# Fitting a nanobody to the strands of a bacterial PDZ domain

A binder that lies against β-strands has to satisfy several kinds of chemistry at once. This site, on a PDZ domain-containing protein from Alphaproteobacteria, mixes greasy side chains with exposed backbone and charged groups. Covering the greasy parts can pay, but burying a polar group without a partner has a cost.

The binder is a nanobody, with residues numbered sequentially along each chain. All structures and outcomes here are computed, not measured.

The target: MAAVGGGILLLHTGPPKTPPAPPRDRLGILSAPPEASARAGGVLISKVRRGGPASSAGLMTGDVVVEFAGERTQRREDLLRVIAATPPGSFVPISYRRRDETLLTVMRLP

The starting nanobody: QVQLVETGGGLVQPGGSLRLSCTASGFTVIDYYMTWYRQAPGKQRELVAVIARGTDITNYTDSVRGRFTISRDNTKNMVYLQMNSLKPEDTAVYYCNVYGSTSWGQGTQVTVSS

The two are predicted to dock like this:
């Protein structure tokens, strides 16, 4: 049985006419500006969308994501890169700091 | 090369206990997020427990929280799952793995039957 890999190249089929959508966050969080996150030593969460995956996993404003899916996340770009490489529907371990404690949660990534 | 061998499964009555063992070779378990998954007949494999690399920080799926404990022995390069207060719905083949790996061992069967 041959793999159908049809290497589907996902291209934009036409020019966008609307303003670019804000960066999509499959987690349902906003991260703090780079300087604040750098000072915190990870990706500092500034907001958690109600009802989103991060909220369901128990993440809160003020948490600092230090590892995502087993990868260290010092900057927002690290987190975005790992998210992009993680298949939808995956269970993902997330290590984070809260009030000087390191904690672990597991999130199903949509 | 890289191998994970699960042992310790068996037949047990509801309310009983079992301790599963996972012997790792070809890598050092403390350097990785180590997991236990289980798969009941006709169901998808599901995460049960995880232990973070470099620490003893753990988490569990809700259905086993408070009953199961994942742990690690770094000198023996082993991972364990202590299962207490077992229920019929815990019946499954249990697998140990490194988080992110798609290579699975044979697992060990746990059967909880009244």
């Amino acid at each position: 049985m041959a793999a159908v890999g049809g290497g589907i190249l996902l291209l934009h089929t036409g020019p966008p006419k609307t303003p670019p959508a804000p960066p999509r966050d499959r987690l349902g969080i906003l991260s703090a500006p780079p300087e604040a996150s750098a000072r915190a030593g990870g990706v500092l969460i500034s907001k958690v969308r109600r009802g989103g995956p991060a909220s369901s996993a128990g993440l809160m404003t003020g948490d600092v994501v230090v590892e995502f899916a087993g990868e260290r996340t010092q900057r927002r770009e690290d987190l975005l890169r790992v998210i992009a490489a993680t298949p939808p529907g995956s269970f993902v371990p997330i290590s984070y700091r809260r009030r000087d404690e390191t904690l672990l949660t597991v999130m199903r990534l949509p | 090369q890289v191998q994970l061998v699960e042992t310790g499964g068996g037949l047990v009555q509801p309310g009983g206990s079992l301790r599963l063992s996972c012997t790792a070779s070809g890598f050092t378990v403390i350097d990785y997020y180590m997991t236990w998954y289980r798969q009941a007949p006709g169901k998808q494999r599901e995460l049960v427990a995880v232990i973070a690399r470099g620490t003893d920080i753990t988490n569990y799926t809700d259905s086993v929280r408070g009953r199961f404990t994942i742990s690690r022995d770094n000198t023996k390069n082993m991972v364990y799952l202590q299962m207490n207060s077992l229920k019929p719905e815990d019946t499954a083949v249990y697998y140990c793995n490194v988080y992110g790996s798609t290579s699975w061992g044979q697992g060990t069967q746990v059967t909880v039957s009244s």

At the outset, the binder's CDR2 loop lies along target residues T102 to L104, while its R53 forms a salt bridge with target E67. Binder Y33 in CDR1 and Y99 in CDR3 meet around target P93, and framework L47 rests on target F91 and V106. Each design modifies the running best and is compared with it. Substitutions always refer to the binder.

## CDR2 and the strand around L104

The first design is A52N/I57R, both in CDR2. A52 grazes the target's S95 and L104, while I57 packs along T102, L103 and L104. Computed binding drops sharply, and the model cannot place the nanobody with confidence. Asparagine may crowd the space that suits alanine, or arginine may fit poorly along the strand, but the two effects cannot be separated.

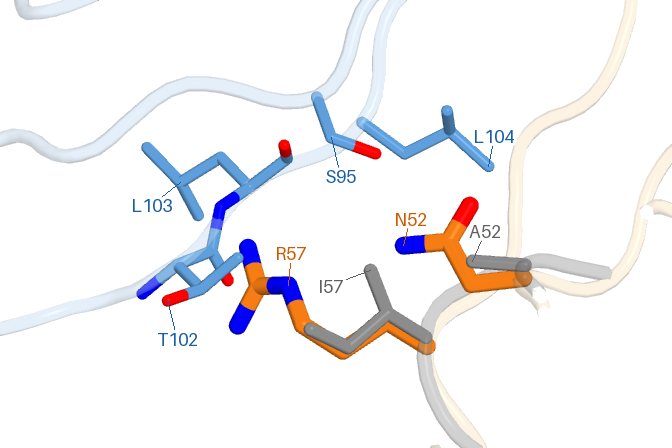
A52N/I57R laid onto the earlier pose near target S95 and T102 to L104, with old side chains gray, new ones orange and target residues blue. These views use one predicted model apiece and draw its polar contacts as dashes; a bond that most other predictions lack is treated as absent in the text.

G54F/I57K replaces the same isoleucine, along with a CDR2 glycine that has no steady target contact. This design comes out ahead in the prediction and becomes the running best. K57 trades the isoleucine's packing for a salt bridge with target E101, and binder N59 picks up packing on V106. The charge pair is a plausible reason, although F54, which makes no lasting contact, could help by shaping the loop.

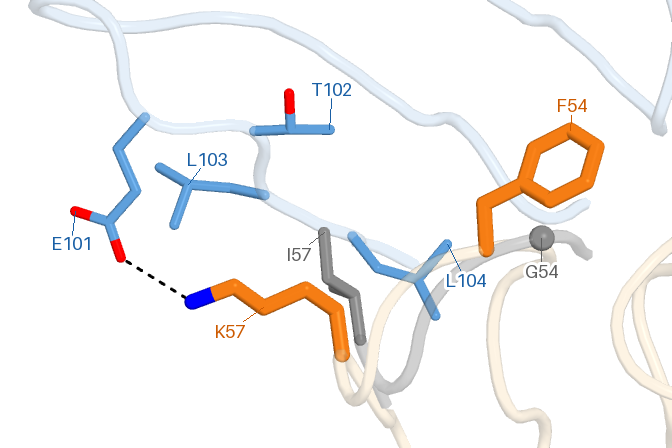
G54F/I57K beside target E101, T102, L103 and L104.

## The surface around E67 and P93

Y33L/Y99G removes two tyrosines. Y33 hydrogen-bonds to the target's E67 and S95 and packs on E67, G70, P93 and L104, while Y99 covers A69, V92 and P93. The predicted loss is large, with no reliable pose. Leucine has no hydroxyl and glycine no side chain, so the pair probably strips away both polar bonds and much of the cover over P93.

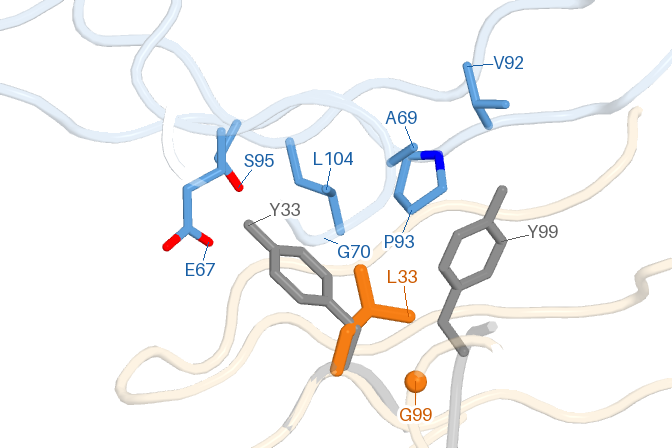
Y33L/Y99G laid onto the earlier pose near target E67, A69, P93 and S95.

Y33F/N59Y takes only the hydroxyl from Y33. It also replaces N59 in CDR2, which hydrogen-bonds to the backbone of target L104 and packs on L104 and V106. By the model, this design is far less likely to bind. F33 keeps the ring's packing but loses the bonds to E67 and S95, and Y59 lies on L104, T105 and V106 without the backbone bond. New bonds from binder R53 and K57 to the backbone of G70 and T102, respectively, do not compensate. The missing hydroxyl is a likely cause, though the bulk of Y59 may contribute.

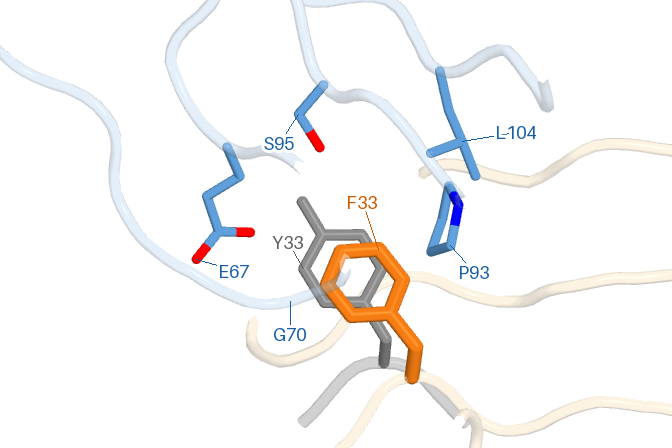
Y33F among target E67, G70, P93, S95 and L104.

In Y33N/A52R, an amide replaces the tyrosine bonded to E67 and S95, and a long cation replaces the alanine near L104. The design falls far behind in the prediction and has no dependable pose. Asparagine can form hydrogen bonds, but it is probably too short to reach the tyrosine's partners, and arginine may not fit at 52.

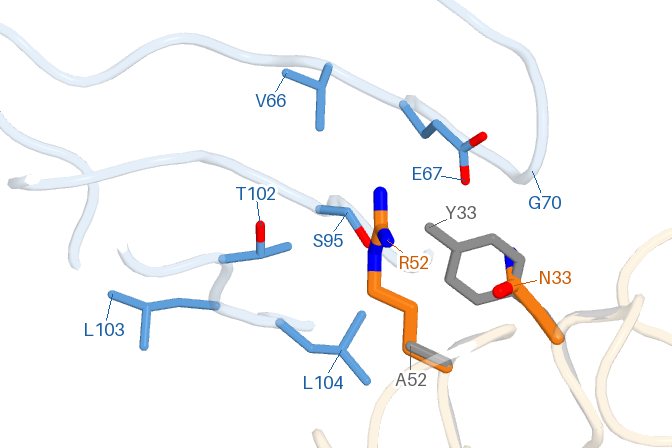
Y33N/A52R laid onto the earlier pose near target E67, S95 and L104.

I51V/Y99L trims a CDR2 residue with no steady target contact and exchanges the ring on A69, V92 and P93 for leucine. The pair is predicted to weaken binding greatly, leaving the pose uncertain. Y99L is the likelier cause, since a branched side chain cannot reproduce a broad, flat face against proline.

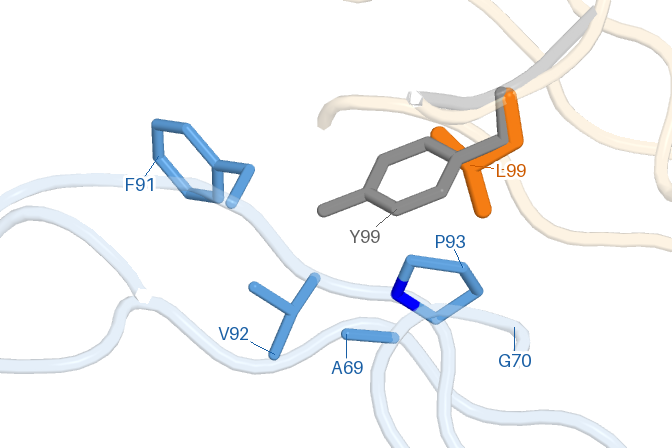
Y99L laid onto the earlier pose beside target A69, G70, F91, V92 and P93.

Y33K/R53K puts lysines in place of two partners of target E67, the hydrogen-bonding tyrosine and the salt-bridging arginine. Computed binding goes down steeply, and no convincing complex emerges. Positive charge near the glutamate appears insufficient: lysine offers neither tyrosine's ring nor arginine's wide array of hydrogen-bond donors.

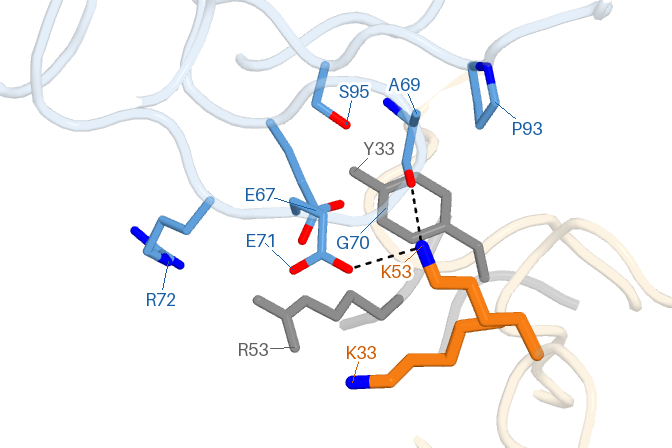
Y33K/R53K near target E67, E71, R72, P93 and S95.

## From L104 to V106, and the CDR3 edge

T58S/N59H changes two CDR2 neighbours. T58 only brushes target L104, whereas N59 bonds to its backbone and packs on L104 and V106. The result is a predicted gain, and this becomes the running best. S58 remains marginal, while H59 gives up the backbone bond and packs across L104, T105 and V106. A compact ring may suit this stretch, but the larger tyrosine made the same contacts in a design that fared badly, so coverage alone is no guarantee, and S58 may share the credit.

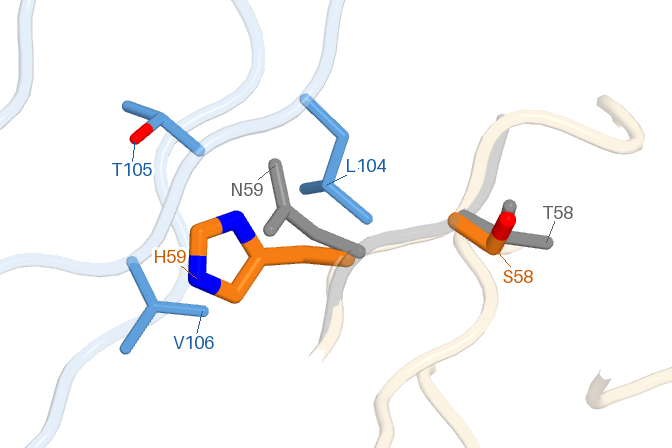
T58S/N59H against target L104, T105 and V106, with the old binder laid onto the new pose.

H59N/G100K swaps the histidine on L104 to V106 back to asparagine and adds lysine at a CDR3 position with no steady contact. Computed binding is about level, so the running best stays. N59 regains the L104 backbone bond and packs on L104 and T105, but not V106. K100 packs on target A69, bonds to its backbone and forms a salt bridge with E71. Elsewhere, binder L47 gains packing on F91 and Y99 loses V92. A benefit at 100 may be cancelling a cost at 59.

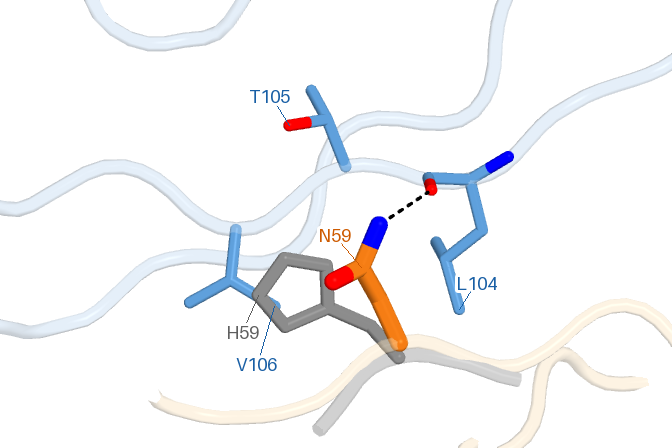
H59N beside target L104, T105 and V106.

H59N/S101N again removes the histidine from that strand, this time also changing a CDR3 serine that has no regular target partner. Here computed binding goes down. N59 bonds to and packs on L104 alone, and N101 merely skims target M1. This fits a preference for histidine's wider coverage, though a cost from N101 cannot be excluded.

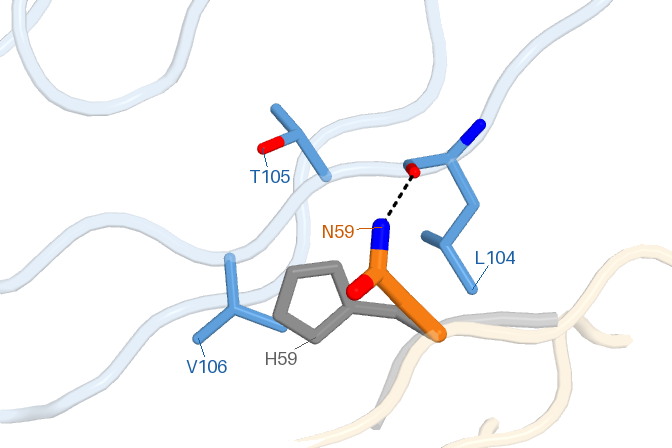
H59N with the target strand from L104 to V106.

## Where the three loops meet the target

Y33L/H59P replaces both the tyrosine bonded to E67 and S95 and the histidine lying on L104 to V106. The model finds binding much less likely and settles on no trustworthy pose. Leucine cannot make the hydroxyl's bonds, and proline, with its constrained backbone and missing amide hydrogen, may distort the binder's own strand.

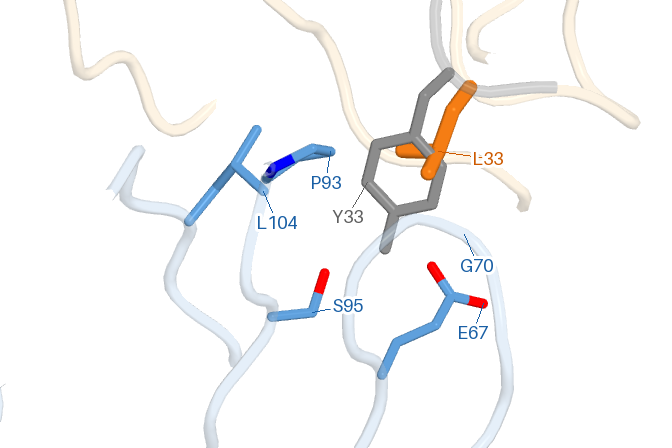
Y33L near target E67, G70, P93, S95 and L104.

Y33D/G100S brings a carboxylate to the tyrosine's place beside E67 and gives the non-contacting G100 a small side chain. A large predicted loss follows, without a well-defined complex. Aspartate would abandon the ring's packing and set a negative charge near the target's glutamate, making it the more probable cause.

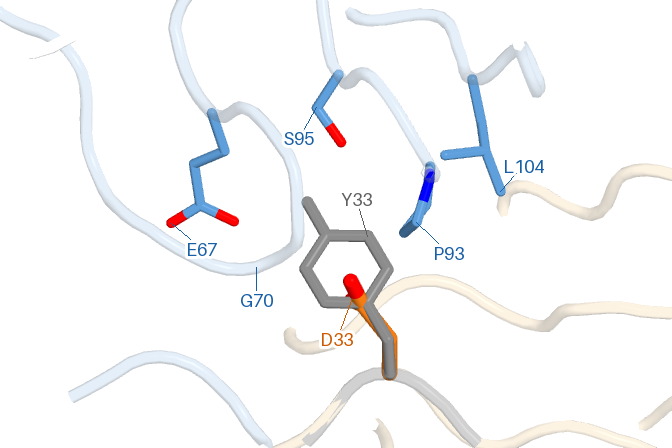
Y33D laid onto the earlier pose among target E67, G70, P93, S95 and L104.

With Y33M/R53A, both the tyrosine's hydrogen bond and the arginine's salt bridge to E67 are at stake. The design comes out far behind in the prediction, and its placement is unclear. Methionine and alanine are nonpolar, so the glutamate would probably lose water on binding and get little in return.

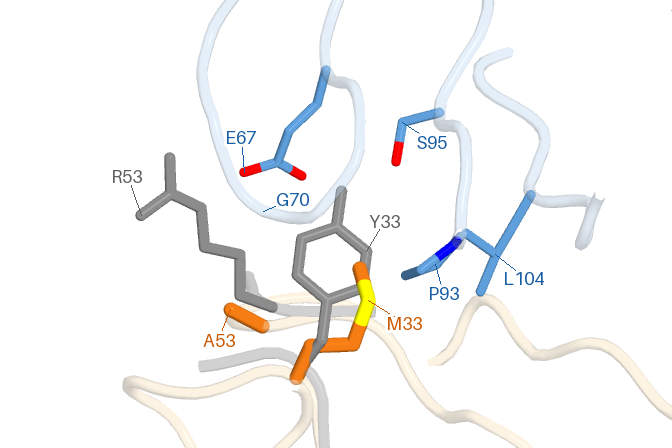
Y33M/R53A near target E67, G70, P93, S95 and L104.

Y99L/G100A alters the CDR3 tyrosine on A69, V92 and P93, plus the adjacent glycine, which has no stable contact. Computed binding falls a long way. L99 holds only P93, and A100 just reaches F91. Binder V50 gains packing on V106, but Y33 stops packing on E67 and K57 loses its bridge to E101. These distant changes suggest that the ring at 99 helps seat the whole nanobody, although A100 could also disturb the loop.

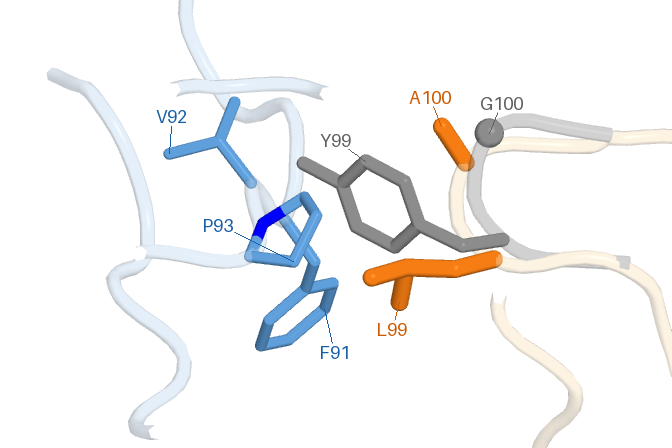
Y99L/G100A beside target F91, V92 and P93, with the old binder laid onto the new pose.

## Around the rim of the interface

I51V/S101T makes two conservative substitutions. I51 now lightly touches target L104, and S101 has no steady contact. The prediction is essentially unchanged, and the running best is kept. V51 makes the same glancing contact, and T101 finds no partner. Their apparent tolerance supports the idea that Y99L drove the predicted loss in I51V/Y99L.

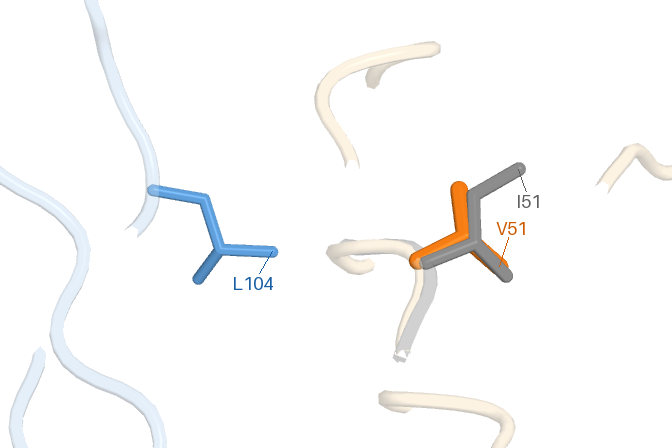
I51V beside target L104.

V50Y/H59L enlarges the CDR2 valine that packs on L104 and puts leucine in place of the histidine on L104 to V106. This is predicted to weaken binding severely, and the pose becomes unreliable. Tyrosine may be too large for the space against L104, while leucine lacks histidine's flat, polar ring. Either could be responsible.

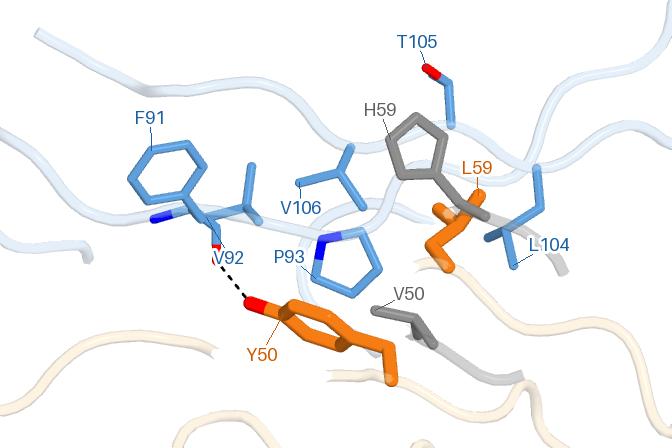
V50Y/H59L near target F91 to P93 and L104 to V106.

I51D/V98L changes the isoleucine that brushes L104 and a CDR3 valine with no persistent target contact. By the model, binding becomes far less likely, with no credible pose. Target contacts do not explain this. Position 51 often faces into a nanobody's core, where a charge could upset the fold that supports CDR2.

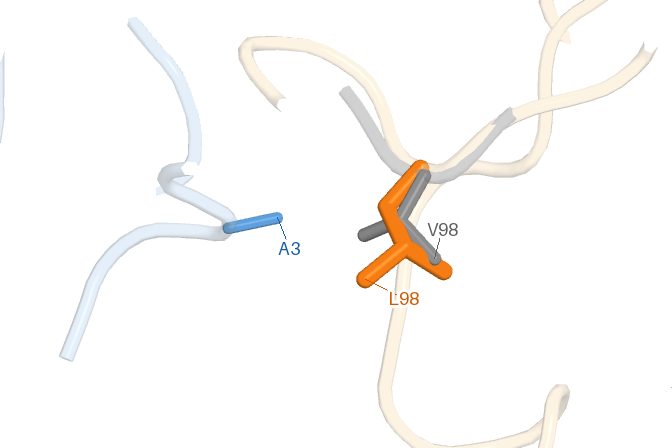
V98L laid onto the earlier pose near target A3.

Y33R/S101T offers arginine in place of the tyrosine bonded to E67 and S95, and threonine at the non-contacting position 101. The predicted loss is again large, and the model cannot dock the pair confidently. Since T101 appeared harmless alongside V51, suspicion falls on R33. It could pair with a glutamate, but probably cannot match the tyrosine's shape against G70, P93 and L104.

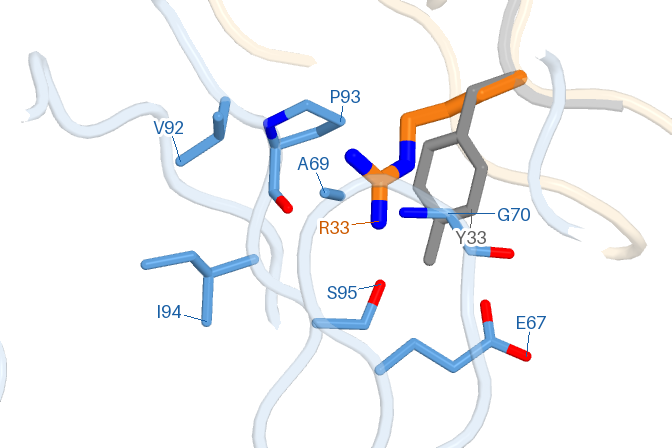
Y33R laid onto the earlier pose near target E67, G70, P93 and S95.

I30G/G100K changes one residue in CDR1 and one in CDR3, neither in steady contact with the target. Computed binding goes up, making this the running best. G30 stays out of contact. K100 again packs on target A69, bonds to its backbone and bridges to E71, while binder Y99 loses V92. With H59 retained this time, the lysine's contacts are the likeliest source of the predicted gain, though G30 may act indirectly.

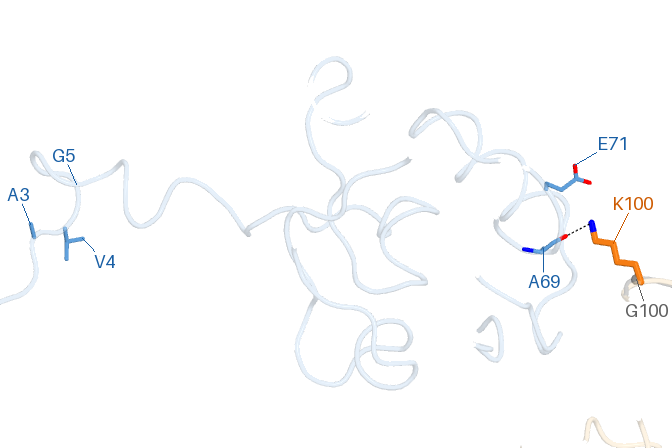
G100K with target A69 and E71, and nearby A3, V4 and G5.

## What the target asks of a binder

The best design overall carries I30G/G54F/I57K/T58S/N59H/G100K. It comes out far ahead of the start in the prediction, with a confidently modelled interface.

Its sequence: QVQLVETGGGLVQPGGSLRLSCTASGFTVGDYYMTWYRQAPGKQRELVAVIARFTDKSHYTDSVRGRFTISRDNTKNMVYLQMNSLKPEDTAVYYCNVYKSTSWGQGTQVTVSS

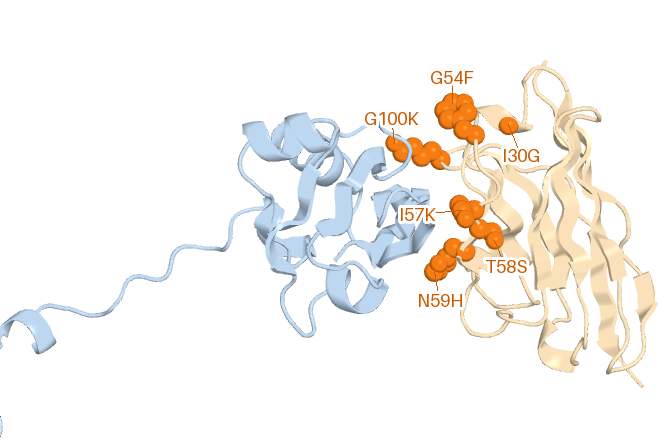
The whole final complex, with the target pale blue, the binder pale orange and side chains that differ from the start as orange spheres.

The predictions favor keeping tyrosines at binder positions 33 and 99. Y33 combines ring packing with hydrogen bonds to target E67 and S95. Y99 covers A69 and P93 and, in the final model, bonds to the backbone of F91. Every design replacing either one is a large predicted loss, although each also carries a second substitution.

Along the target's L104 to V106 strand, the predictions favor compact side chains: valine at binder position 50, alanine at 52 and histidine at 59, with framework L47 on nearby F91. Around this patch, they favor positive charges that reach particular glutamates, with R53 on E67, K57 on E101 and K100 on E71.

The predictions argue against using charge as a replacement for the ring at 33, and against shrinking 99. More tentatively, they warn against bulk at 50 or 52, proline at 59 and an acid at 51.